# Reshaping an Antibody Interface on a Cupin Barrel Protein

The target surface covered here is a continuous patch of strands and loops, edged by short helical stretches. It mixes exposed hydrophobic and aromatic side chains with acidic and basic ones. It belongs to the Cupin 2 conserved barrel domain-containing protein from Alphaproteobacteria, and the binder is an antibody Fv.

Target sequence: MTAPRDLPYTITGRDLVSQIQDLRVQILTLSDGECIPWHFHSTVYDIFVCLQGITRIKTRGPDAQYFLAAGEHCTVAPNTAHEVSCQDTQGCKFVLVQGIGAHDFNLAGNAIAADNL

Starting binder, heavy-chain then light-chain: VH: DVQLQESGPSLVKPSQTLSLTCSVTGDSVKFKRWSWIRKFPGNRLEYMGYVHNVDYYDYNPSLKSRISITRDTSKNQYYLDLNSVTTEDTATYYCANNSLAYWGQGTLVTVSA VL: DIVLTQSPATLSVTPGNSVSLSCRASQSILSILHWYQQKSHESPRLLIKYASRSLSGIPSRFRGRGRGTRFRLSINSVETEDFGMYFCQQSLDDPYTFGGGTKLEIK

Here is the predicted structure of the unmutated complex.
């Protein structure tokens, strides 16, 4: 990987708030129809805190859905595939906190394609 | 200001493939989800599916063996292909954005021998 | 598939009166329900997202409420431009599904 952000998707905004040893905090902005596709992290937890709009997070193993409004939060454990999306013309904005571990990005396919993984 | 417009044939024979185009202005078809919906005679709406750059499997299961939704980012268009049509596929077909806030004007496709 | 059942199928009202349209889901959909208006020869128009969030430009006489399996769209003081079809739609679970519609017509 020749760049830190060679990702297979595009979102409206990604602001690095802080990166120190074993902690990364970003603010992400998704427009209507944008998505961070199904993926998992090998070691880090993802902590999502919604700032604006509704942030949808789906997980597999365990299967769950979260619709986070402003101030709401959820945590996704390592090796848990998840997808992040927004279905609102105003978009959504959230904080992503990632802690101890490698900040990798491993594609896992979508919910319908789960039968094909 | 997002605008969508459907185009394609208004008449298709049974067993053929129905192919429609959605032309999008004011937004990009790349890296976003874009939808197809149809409205049958009798006012029944059916969500058909969407296209996304890394995720092309989210079709309505009732259509999964017959449907393909694709895109051409250079033309800013996305497409519906529905194979092996019958008279039961007669409907008004709409393209729409992900939240279904912006719709095309709709195009009536009649399947008739 | 999550089935959405709208009632009544037809609702006749004199302009100026208020009405309430019902949408019932076959299982809980939290608040992930949206309302559309469709007039003759027009495309559907999104009115309400997430049960109660009005889109910009939607008249305040339209109000949505509900959670779980039971949802309502209220129209206070119906105006002549309000006549047409109304649909509910859920986006909690794939495939997304629509209700069968309520026709709002002049009495």
């Amino acid at each position: 990987m020749t760049a830190p952000r060679d990702l297979p998707y595009t979102i409206t905004g990604r602001d690095l708030v802080s990166q120190i040893q074993d902690l990364r905090v970003q603010i992400l902005t998704l427009s209507d129809g944008e998505c961070i596709p199904w993926h998992f992290h090998s070691t880090v937890y993802d902590i999502f805190v919604c700032l604006q709009g509704i942030t949808r997070i789906k997980t597999r193993g365990p299967d769950a859905q979260y619709f986070l409004a402003a101030g709401e939060h959820c945590t996704v454990a390592p090796n848990t595939a998840h997808e992040v999306s927004c279905q609102d013309t105003q978009g959504c904005k959230f904080v992503l906190v990632q802690g101890i571990g490698a900040h990798d990005f491993n594609l896992a396919g979508n919910a319908i394609a789960a039968d094909n993984l | 200001d997002v605008q969508l417009q459907e185009s394609g044939p208004s008449l298709v024979k049974p067993s053929q493939t129905l192919s429609l185009t959605c032309s999008v202005t004011g937004d990009s078809v790349k890296f976003k989800r874009w939808s197809w919906i149809r409205k049958f005679p009798g006012n029944r709406l059916e969500y058909m599916g969407y296209v996304h750059n890394v995720d092309y499997y989210d079709y309505n299961p009732s259509l999964k063996s017959r449907i393909s939704i694709t895109r051409d980012t250079s033309k800013n268009q996305y497409y519906l292909d529905l194979n092996s049509v019958t008279t039961e596929d007669t409907a008004t077909y709409y393209c729409a954005n992900n939240s279904l806030a912006y719709w095309g004007q709709g195009t009536l496709v009649t399947v008739s021998a | 598939d999550i089935v959405l059942t709208q009632s009544p199928a037809t609702l006749s009202v004199t302009p100026g009166n208020s009405v309430s349209l019902s949408c019932r889901a076959s299982q809980s959909i939290l608040s992930i329900l949206h309302w559309y208006q469709q007039k003759s020869h027009e495309s559907p128009r999104l009115l309400i997202k997430y049960a109660s969030r009005s889109l910009s430009g939607i008249p305040s006489r339209f109000r949505g409420r509900g959670r779980g399996t039971r949802f309502r769209l209220s129209i206070n003081s119906v105006e002549t431009e309000d006549f047409g079809m109304y649909f509910c739609q859920q986006s909690l679970d794939d495939p997304y599904t629509f209700g069968g519609g309520t026709k709002l017509e002049i009495k």

Residues are numbered sequentially along each chain. Structures and outcomes alike are computed, not measured: a model predicts each complex, and its view of the interface stands in for binding.

In the starting template, heavy-chain Phe31 packs on target Pro8, Tyr9 and Thr10, while heavy-chain Arg33 forms a salt bridge with target Glu83. Heavy-chain Asn97, Asn98 and Ser99 hydrogen-bond to target Asp32. On the other side, light-chain Ile32 and Leu92 pack on target Phe67, and light-chain Asp94 pairs with target Lys58. Each candidate below changes the best template so far.

## 1. Light-chain Leu92Tyr

Against the template, Leu92Tyr likely wins on binding, and it becomes the new template. Residue 92 sits in CDR-L3. Leucine's backbone hydrogen-bonds to target Arg56 and Gln65, and its side chain packs on target Phe67. Tyrosine keeps all of this, while light-chain Tyr50 newly packs on target Asp88. A plausible reason for the gain is that an aromatic ring suits Phe67 better than leucine does.

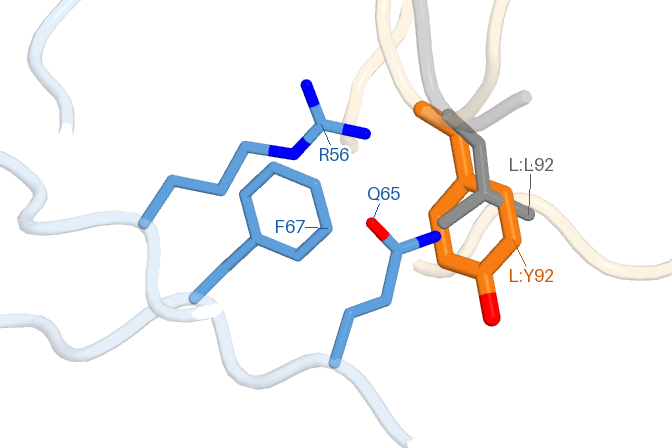
Light-chain Leu92Tyr beside target Arg56, Gln65 and Phe67, with the old side chain gray, the new one orange and the target blue. Each close-up shows one of several predicted models, with close polar atoms joined by dashes; a bond that most other predictions lack is treated as absent in the text.

## 2. Heavy-chain Tyr56Gln

Introduced into the binder, Tyr56Gln gives a predicted affinity that is about the same, so the template stays. Residue 56 is in CDR-H2, where tyrosine makes only slight contact with target Asn110. Glutamine packs on target Pro37 and Trp38, and its side chain hydrogen-bonds to the backbone of Trp38. The contacts do not explain why these additions bring no predicted gain.

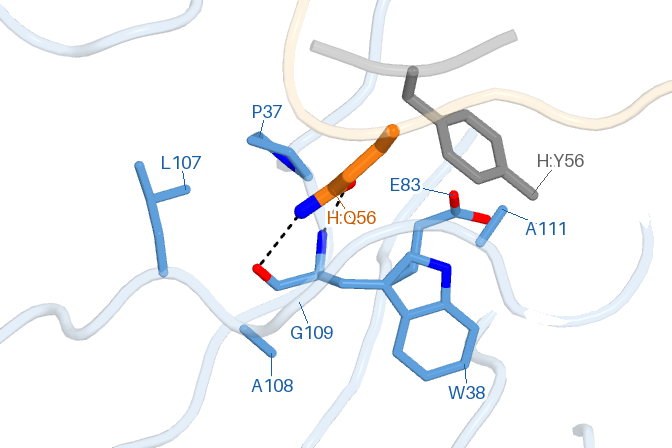
Heavy-chain Tyr56Gln near target Pro37, Trp38 and Glu83.

## 3. Light-chain Ile32Trp

The Ile32Trp candidate shows much reduced predicted binding to the target and is set aside. In CDR-L1, isoleucine packs on target Phe67. Tryptophan still does, and also reaches target Ile54 and Gln87. Meanwhile light-chain Tyr50 loses its packing on Ile54, and heavy-chain Asn98 loses its side-chain hydrogen bond to the backbone of target Cys86. Tryptophan is probably too bulky here, displacing neighbors as it gains contacts of its own.

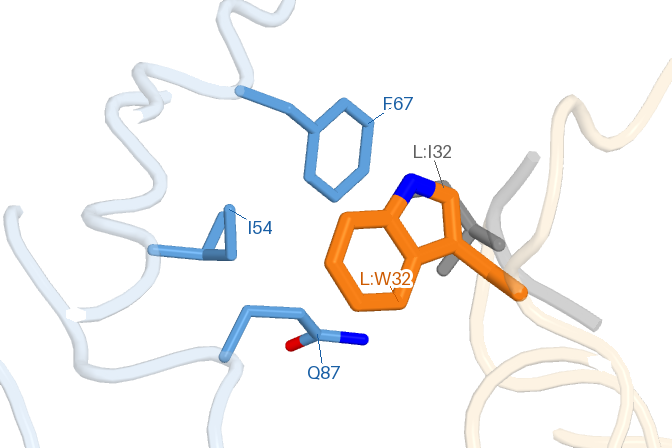
Light-chain Ile32Trp beside target Ile54, Phe67 and Gln87.

## 4. Heavy-chain His52Tyr with light-chain Ile32Val

With His52Tyr and Ile32Val in place, predicted binding rises, and the pair enters the template. Tyrosine at heavy-chain 52, in CDR-H2, packs on target Cys35 as histidine does. Valine at light-chain 32 keeps the packing on target Phe67. The new contacts come from heavy-chain Tyr56, which now packs on target Pro37 and Trp38 and hydrogen-bonds through its side chain to Trp38's backbone. The gain may come partly from this better-placed tyrosine, but the two mutations cannot be credited separately.

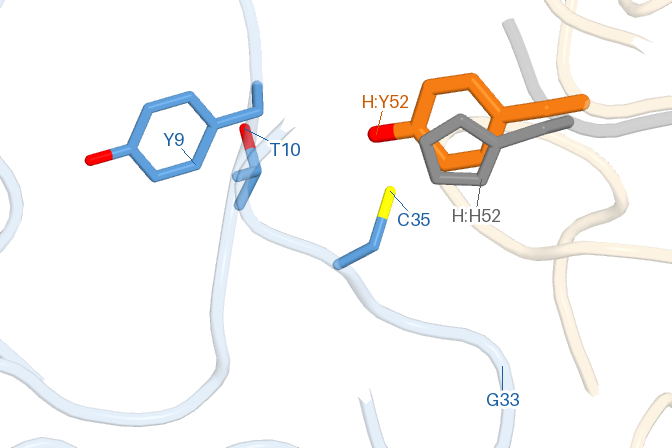
Heavy-chain His52Tyr near target Tyr9, Thr10, Gly33 and Cys35.

## 5. Heavy-chain Phe31Tyr with heavy-chain Tyr56Arg

Against the template, Phe31Tyr with Tyr56Arg likely loses on binding, and neither is kept. Tyr31 packs on target Tyr9 and Thr10 just as Phe31 does. At position 56, tyrosine packs on target Pro37, Trp38 and Asn110 and hydrogen-bonds to target Glu83 and the Trp38 backbone; arginine packs only on target Asn110 and Ile112. Light-chain Asp94 also loses its salt bridge with target Lys58. Arginine probably cannot replace tyrosine's aromatic packing, though the pairing leaves the blame unsettled.

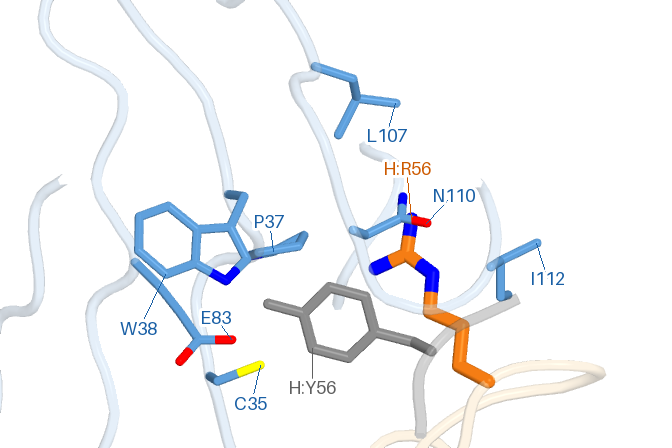
Heavy-chain Tyr56Arg near target Pro37, Trp38, Glu83, Asn110 and Ile112.

## 6. Heavy-chain Tyr56Gln, in the newer template

Introduced into the binder again, Tyr56Gln now gives a predicted affinity that is compromised, and the template keeps tyrosine. Glutamine retains only the packing on target Pro37. Gone are the contacts with target Trp38 and Asn110 and the hydrogen bond to target Glu83. The same mutation is neutral in the earlier template, where Tyr56 barely engages the target. It likely costs more here because tyrosine now has more contacts to lose.

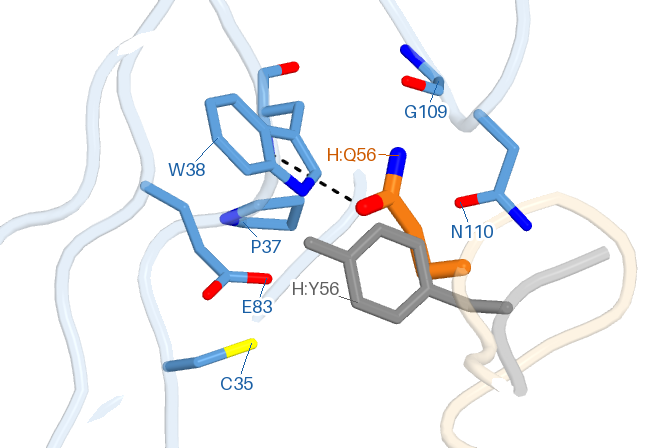
Heavy-chain Tyr56Gln near target Pro37, Trp38, Glu83 and Asn110.

## 7. Heavy-chain Arg33Phe with heavy-chain Asn98Gly

The Arg33Phe and Asn98Gly candidate shows much reduced predicted binding, and the template is unchanged. In CDR-H1, Phe33 keeps the backbone pairing with target Gly33 and packs on target Gly33 and Cys35, but gives up the salt bridge with Glu83. In CDR-H3, Gly98 drops the hydrogen bonds to target Asp32 and the Cys86 backbone. Leaving acidic Glu83 without its charged partner is a likely part of the cost, but the two changes are not separated.

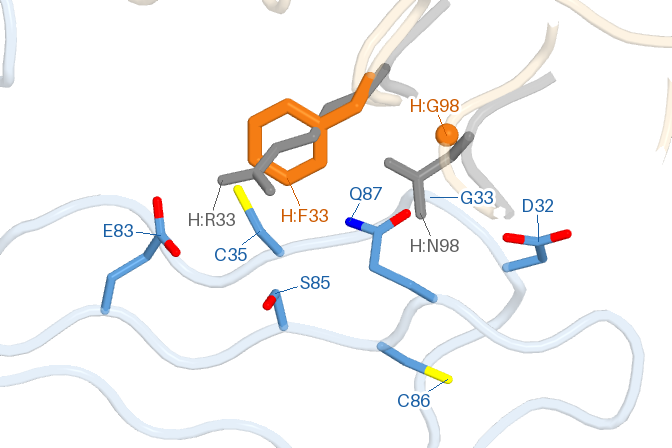
Heavy-chain Arg33Phe and Asn98Gly around target Asp32, Cys35, Glu83 and Cys86.

## 8. Heavy-chain Tyr56Trp with light-chain Tyr92Pro

With Tyr56Trp and Tyr92Pro in place, predicted binding falls sharply, and both are dropped. Trp56 packs on target Pro37 and Leu107 but loses target Trp38, Asn110 and both side-chain hydrogen bonds. Pro92 still packs on target Phe67 and keeps its backbone hydrogen bond to Gln65, but not the one to target Arg56. Tryptophan's larger, less polar side chain may be a poor stand-in for tyrosine, yet the share owed to each mutation is unknown.

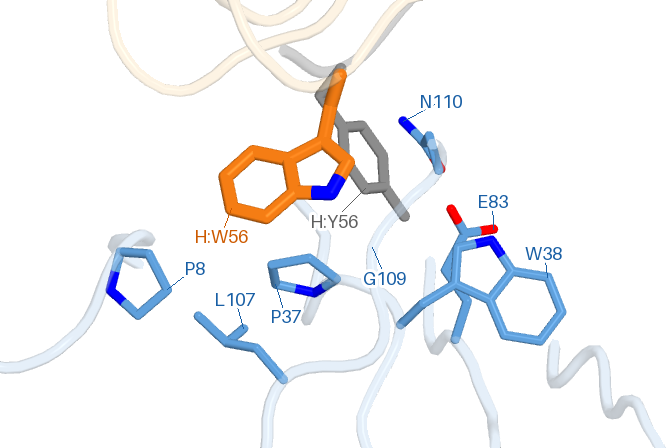
Heavy-chain Tyr56Trp near target Pro37, Trp38, Glu83, Leu107 and Asn110.

## 9. Heavy-chain Tyr57Ser with light-chain Tyr50Gly

Against the template, Tyr57Ser with Tyr50Gly likely loses on binding, so neither is carried forward. Heavy-chain Tyr57, in CDR-H2, hydrogen-bonds through its backbone to target Asn110; Ser57 holds no steady contact. Light-chain Tyr50, in CDR-L2, packs on target Ile54 and Asp88; Gly50 touches neither steadily. Glycine has no side chain to pack with, which probably contributes, although the serine change cannot be ruled out.

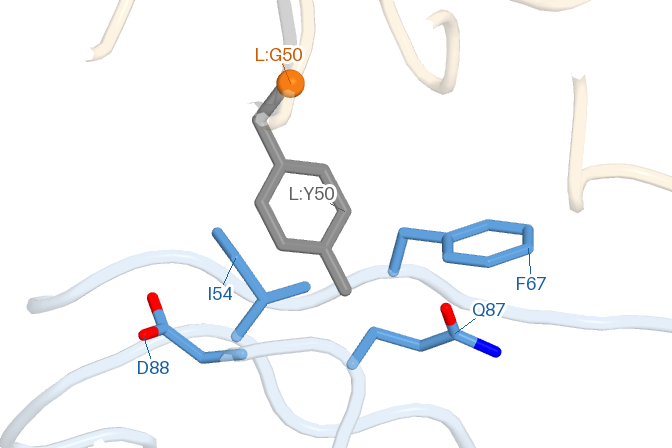
Light-chain Tyr50Gly beside target Ile54, Phe67, Gln87 and Asp88.

## 10. Heavy-chain Asn98Ala

Introduced into the binder, Asn98Ala gives a predicted affinity that is roughly conserved, and the template remains as it is. Asparagine hydrogen-bonds to target Asp32 and the Cys86 backbone and packs on Asp32 and Gly33. Alanine makes only faint contact there, and light-chain Ser91 also loses its hydrogen bond to target Gln87. The contacts alone would suggest a loss, so they do not explain this result.

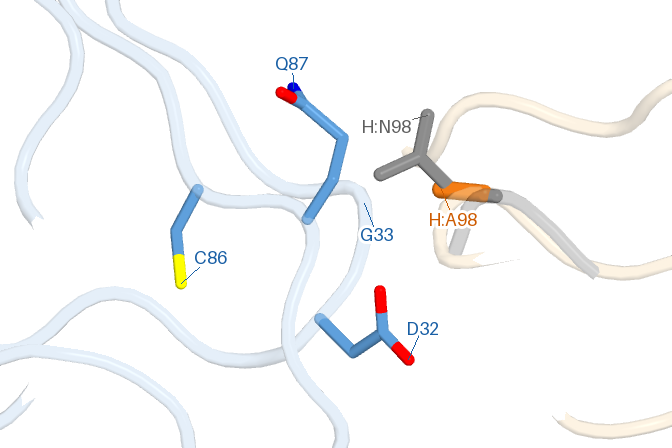
Heavy-chain Asn98Ala near target Asp32, Gly33, Cys86 and Gln87.

## 11. Heavy-chain Tyr52Arg with light-chain Arg53His

The Tyr52Arg and Arg53His candidate shows reduced predicted binding and is not adopted. Arg52 still packs on target Cys35. In CDR-L2, light-chain Arg53 forms a salt bridge with target Asp88 and hydrogen-bonds to target Gln90, whereas His53 has no steady contact. The whole pose shifts, and heavy-chain Arg33 loses its salt bridge with target Glu83. Lost charge pairing is a likely factor, but the joint change hides each mutation's part.

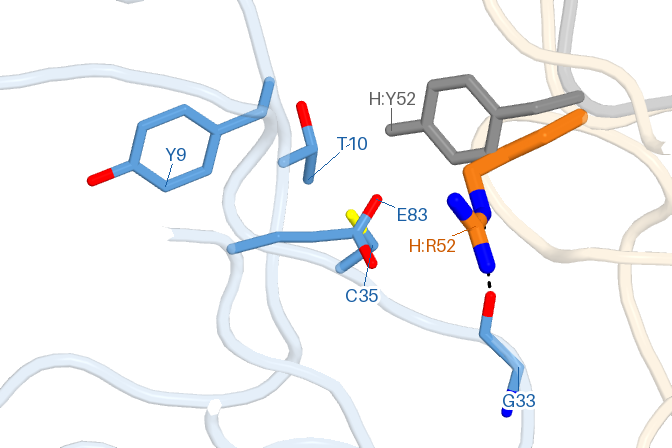
Heavy-chain Tyr52Arg near target Tyr9, Gly33, Cys35 and Glu83.

## 12. Heavy-chain Tyr56His

With Tyr56His in place, predicted binding falls, and tyrosine stays. Histidine keeps the packing on target Pro37 and the hydrogen bond to target Glu83. It loses the packing on target Trp38 and Asn110, along with the hydrogen bond to Trp38's backbone. The smaller ring probably covers too little of this surface.

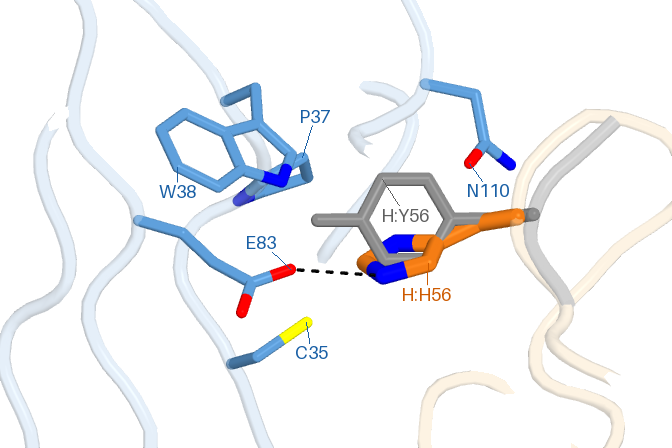
Heavy-chain Tyr56His near target Pro37, Trp38, Glu83 and Asn110.

## 13. Heavy-chain Arg33Lys with light-chain Ser31Arg

Against the template, Arg33Lys with Ser31Arg likely wins on binding, and both enter the new template. Lys33 preserves the backbone pairing with target Gly33 and the salt bridge with Glu83, and adds packing on target Cys35. Arg33 sits close to target Arg56, a like-charge contact no longer seen with lysine; easing that repulsion may help. Light-chain residue 31, in CDR-L1, has no steady contact before or after, but its contribution is untested.

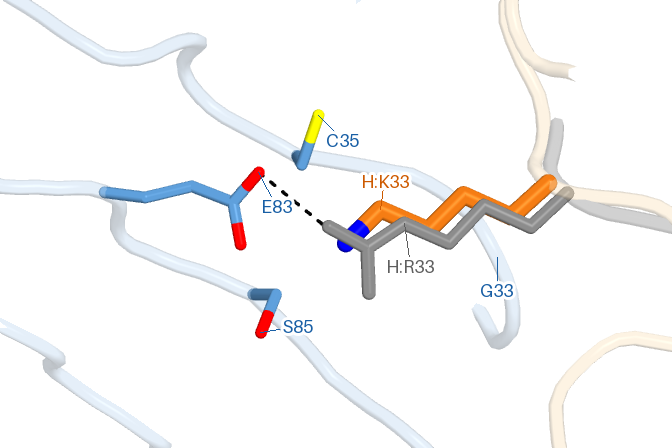
Heavy-chain Arg33Lys near target Gly33, Cys35, Glu83 and Ser85.

## 14. Heavy-chain Tyr52His

Introduced into the binder, Tyr52His gives a predicted affinity that is compromised, so the template keeps Tyr52. This restores the starting residue at that position alone. Histidine loses the packing on target Cys35, and heavy-chain Tyr56 loses its hydrogen bond to the Trp38 backbone. Tyrosine's larger aromatic side chain likely suits this spot better.

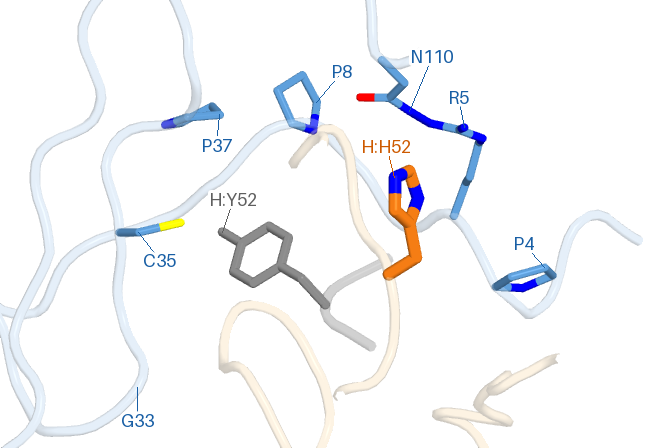
Heavy-chain Tyr52His near target Pro8, Gly33, Cys35 and Pro37.

## 15. Heavy-chain Tyr52Trp with light-chain Tyr92Glu

The Tyr52Trp and Tyr92Glu candidate shows reduced predicted binding, and the template stands. Trp52 packs on target Tyr9, Cys35 and Pro37, more than Tyr52 does. Glu92 hydrogen-bonds to target Gln65 but loses the packing on Phe67 and the backbone bond to Arg56. Light-chain Asp93 also loses its salt bridge with target Lys58. Replacing an aromatic ring with a charged chain beside Phe67 is a likely drawback, though the mutations are not isolated.

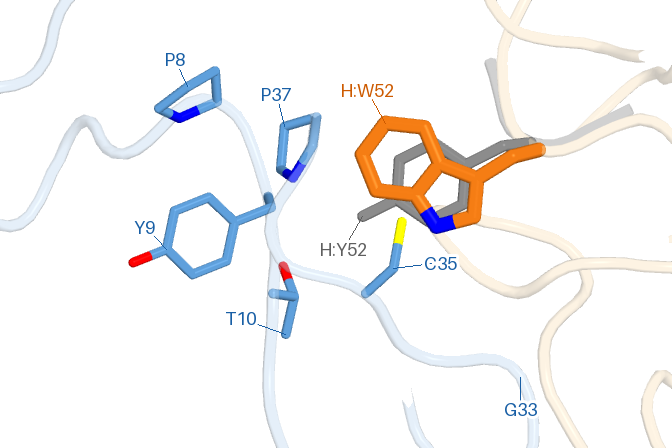
Heavy-chain Tyr52Trp near target Tyr9, Cys35 and Pro37.

## The best design and what this target wants

The best design is the candidate carrying heavy-chain Arg33Lys and His52Tyr with light-chain Ser31Arg, Ile32Val and Leu92Tyr. Its predicted binding is far better than the start's.

Final binder, heavy-chain then light-chain: VH: DVQLQESGPSLVKPSQTLSLTCSVTGDSVKFKKWSWIRKFPGNRLEYMGYVYNVDYYDYNPSLKSRISITRDTSKNQYYLDLNSVTTEDTATYYCANNSLAYWGQGTLVTVSA VL: DIVLTQSPATLSVTPGNSVSLSCRASQSILRVLHWYQQKSHESPRLLIKYASRSLSGIPSRFRGRGRGTRFRLSINSVETEDFGMYFCQQSYDDPYTFGGGTKLEIK

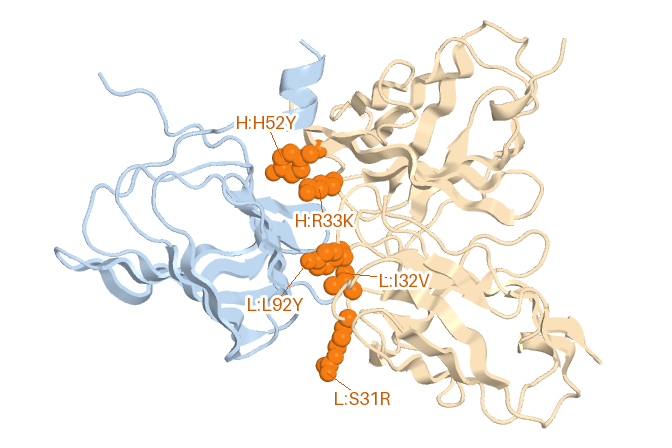
The whole final complex, with the target pale blue, the binder pale orange and the side chains changed from the start shown as orange spheres.

The predictions favor tyrosine at heavy-chain 56, once it is seated against target Pro37, Trp38 and Asn110 and bonded to Glu83. Glutamine and histidine each lose there on their own; arginine and tryptophan lose only in combinations. Tyrosine is also favored over histidine at heavy-chain 52, beside Cys35.

At heavy-chain 33, a basic side chain facing target Glu83 looks valuable. Lysine appears in a winning pair and phenylalanine in a losing one, so the preference is suggestive. Heavy-chain Asn98 appears more replaceable than its contacts imply, since alanine holds level.

Around target Phe67, the predictions favor tyrosine at light-chain 92 and a modest hydrophobic residue at light-chain 32, where tryptophan is strongly disfavored. Light-chain Tyr50 and Arg53, near target Asp88, are best left alone, though each was changed only alongside another residue. Overall, the predictions favor well-seated tyrosines and matched charges, and they warn against added bulk, since new contacts do not reliably bring better predicted binding.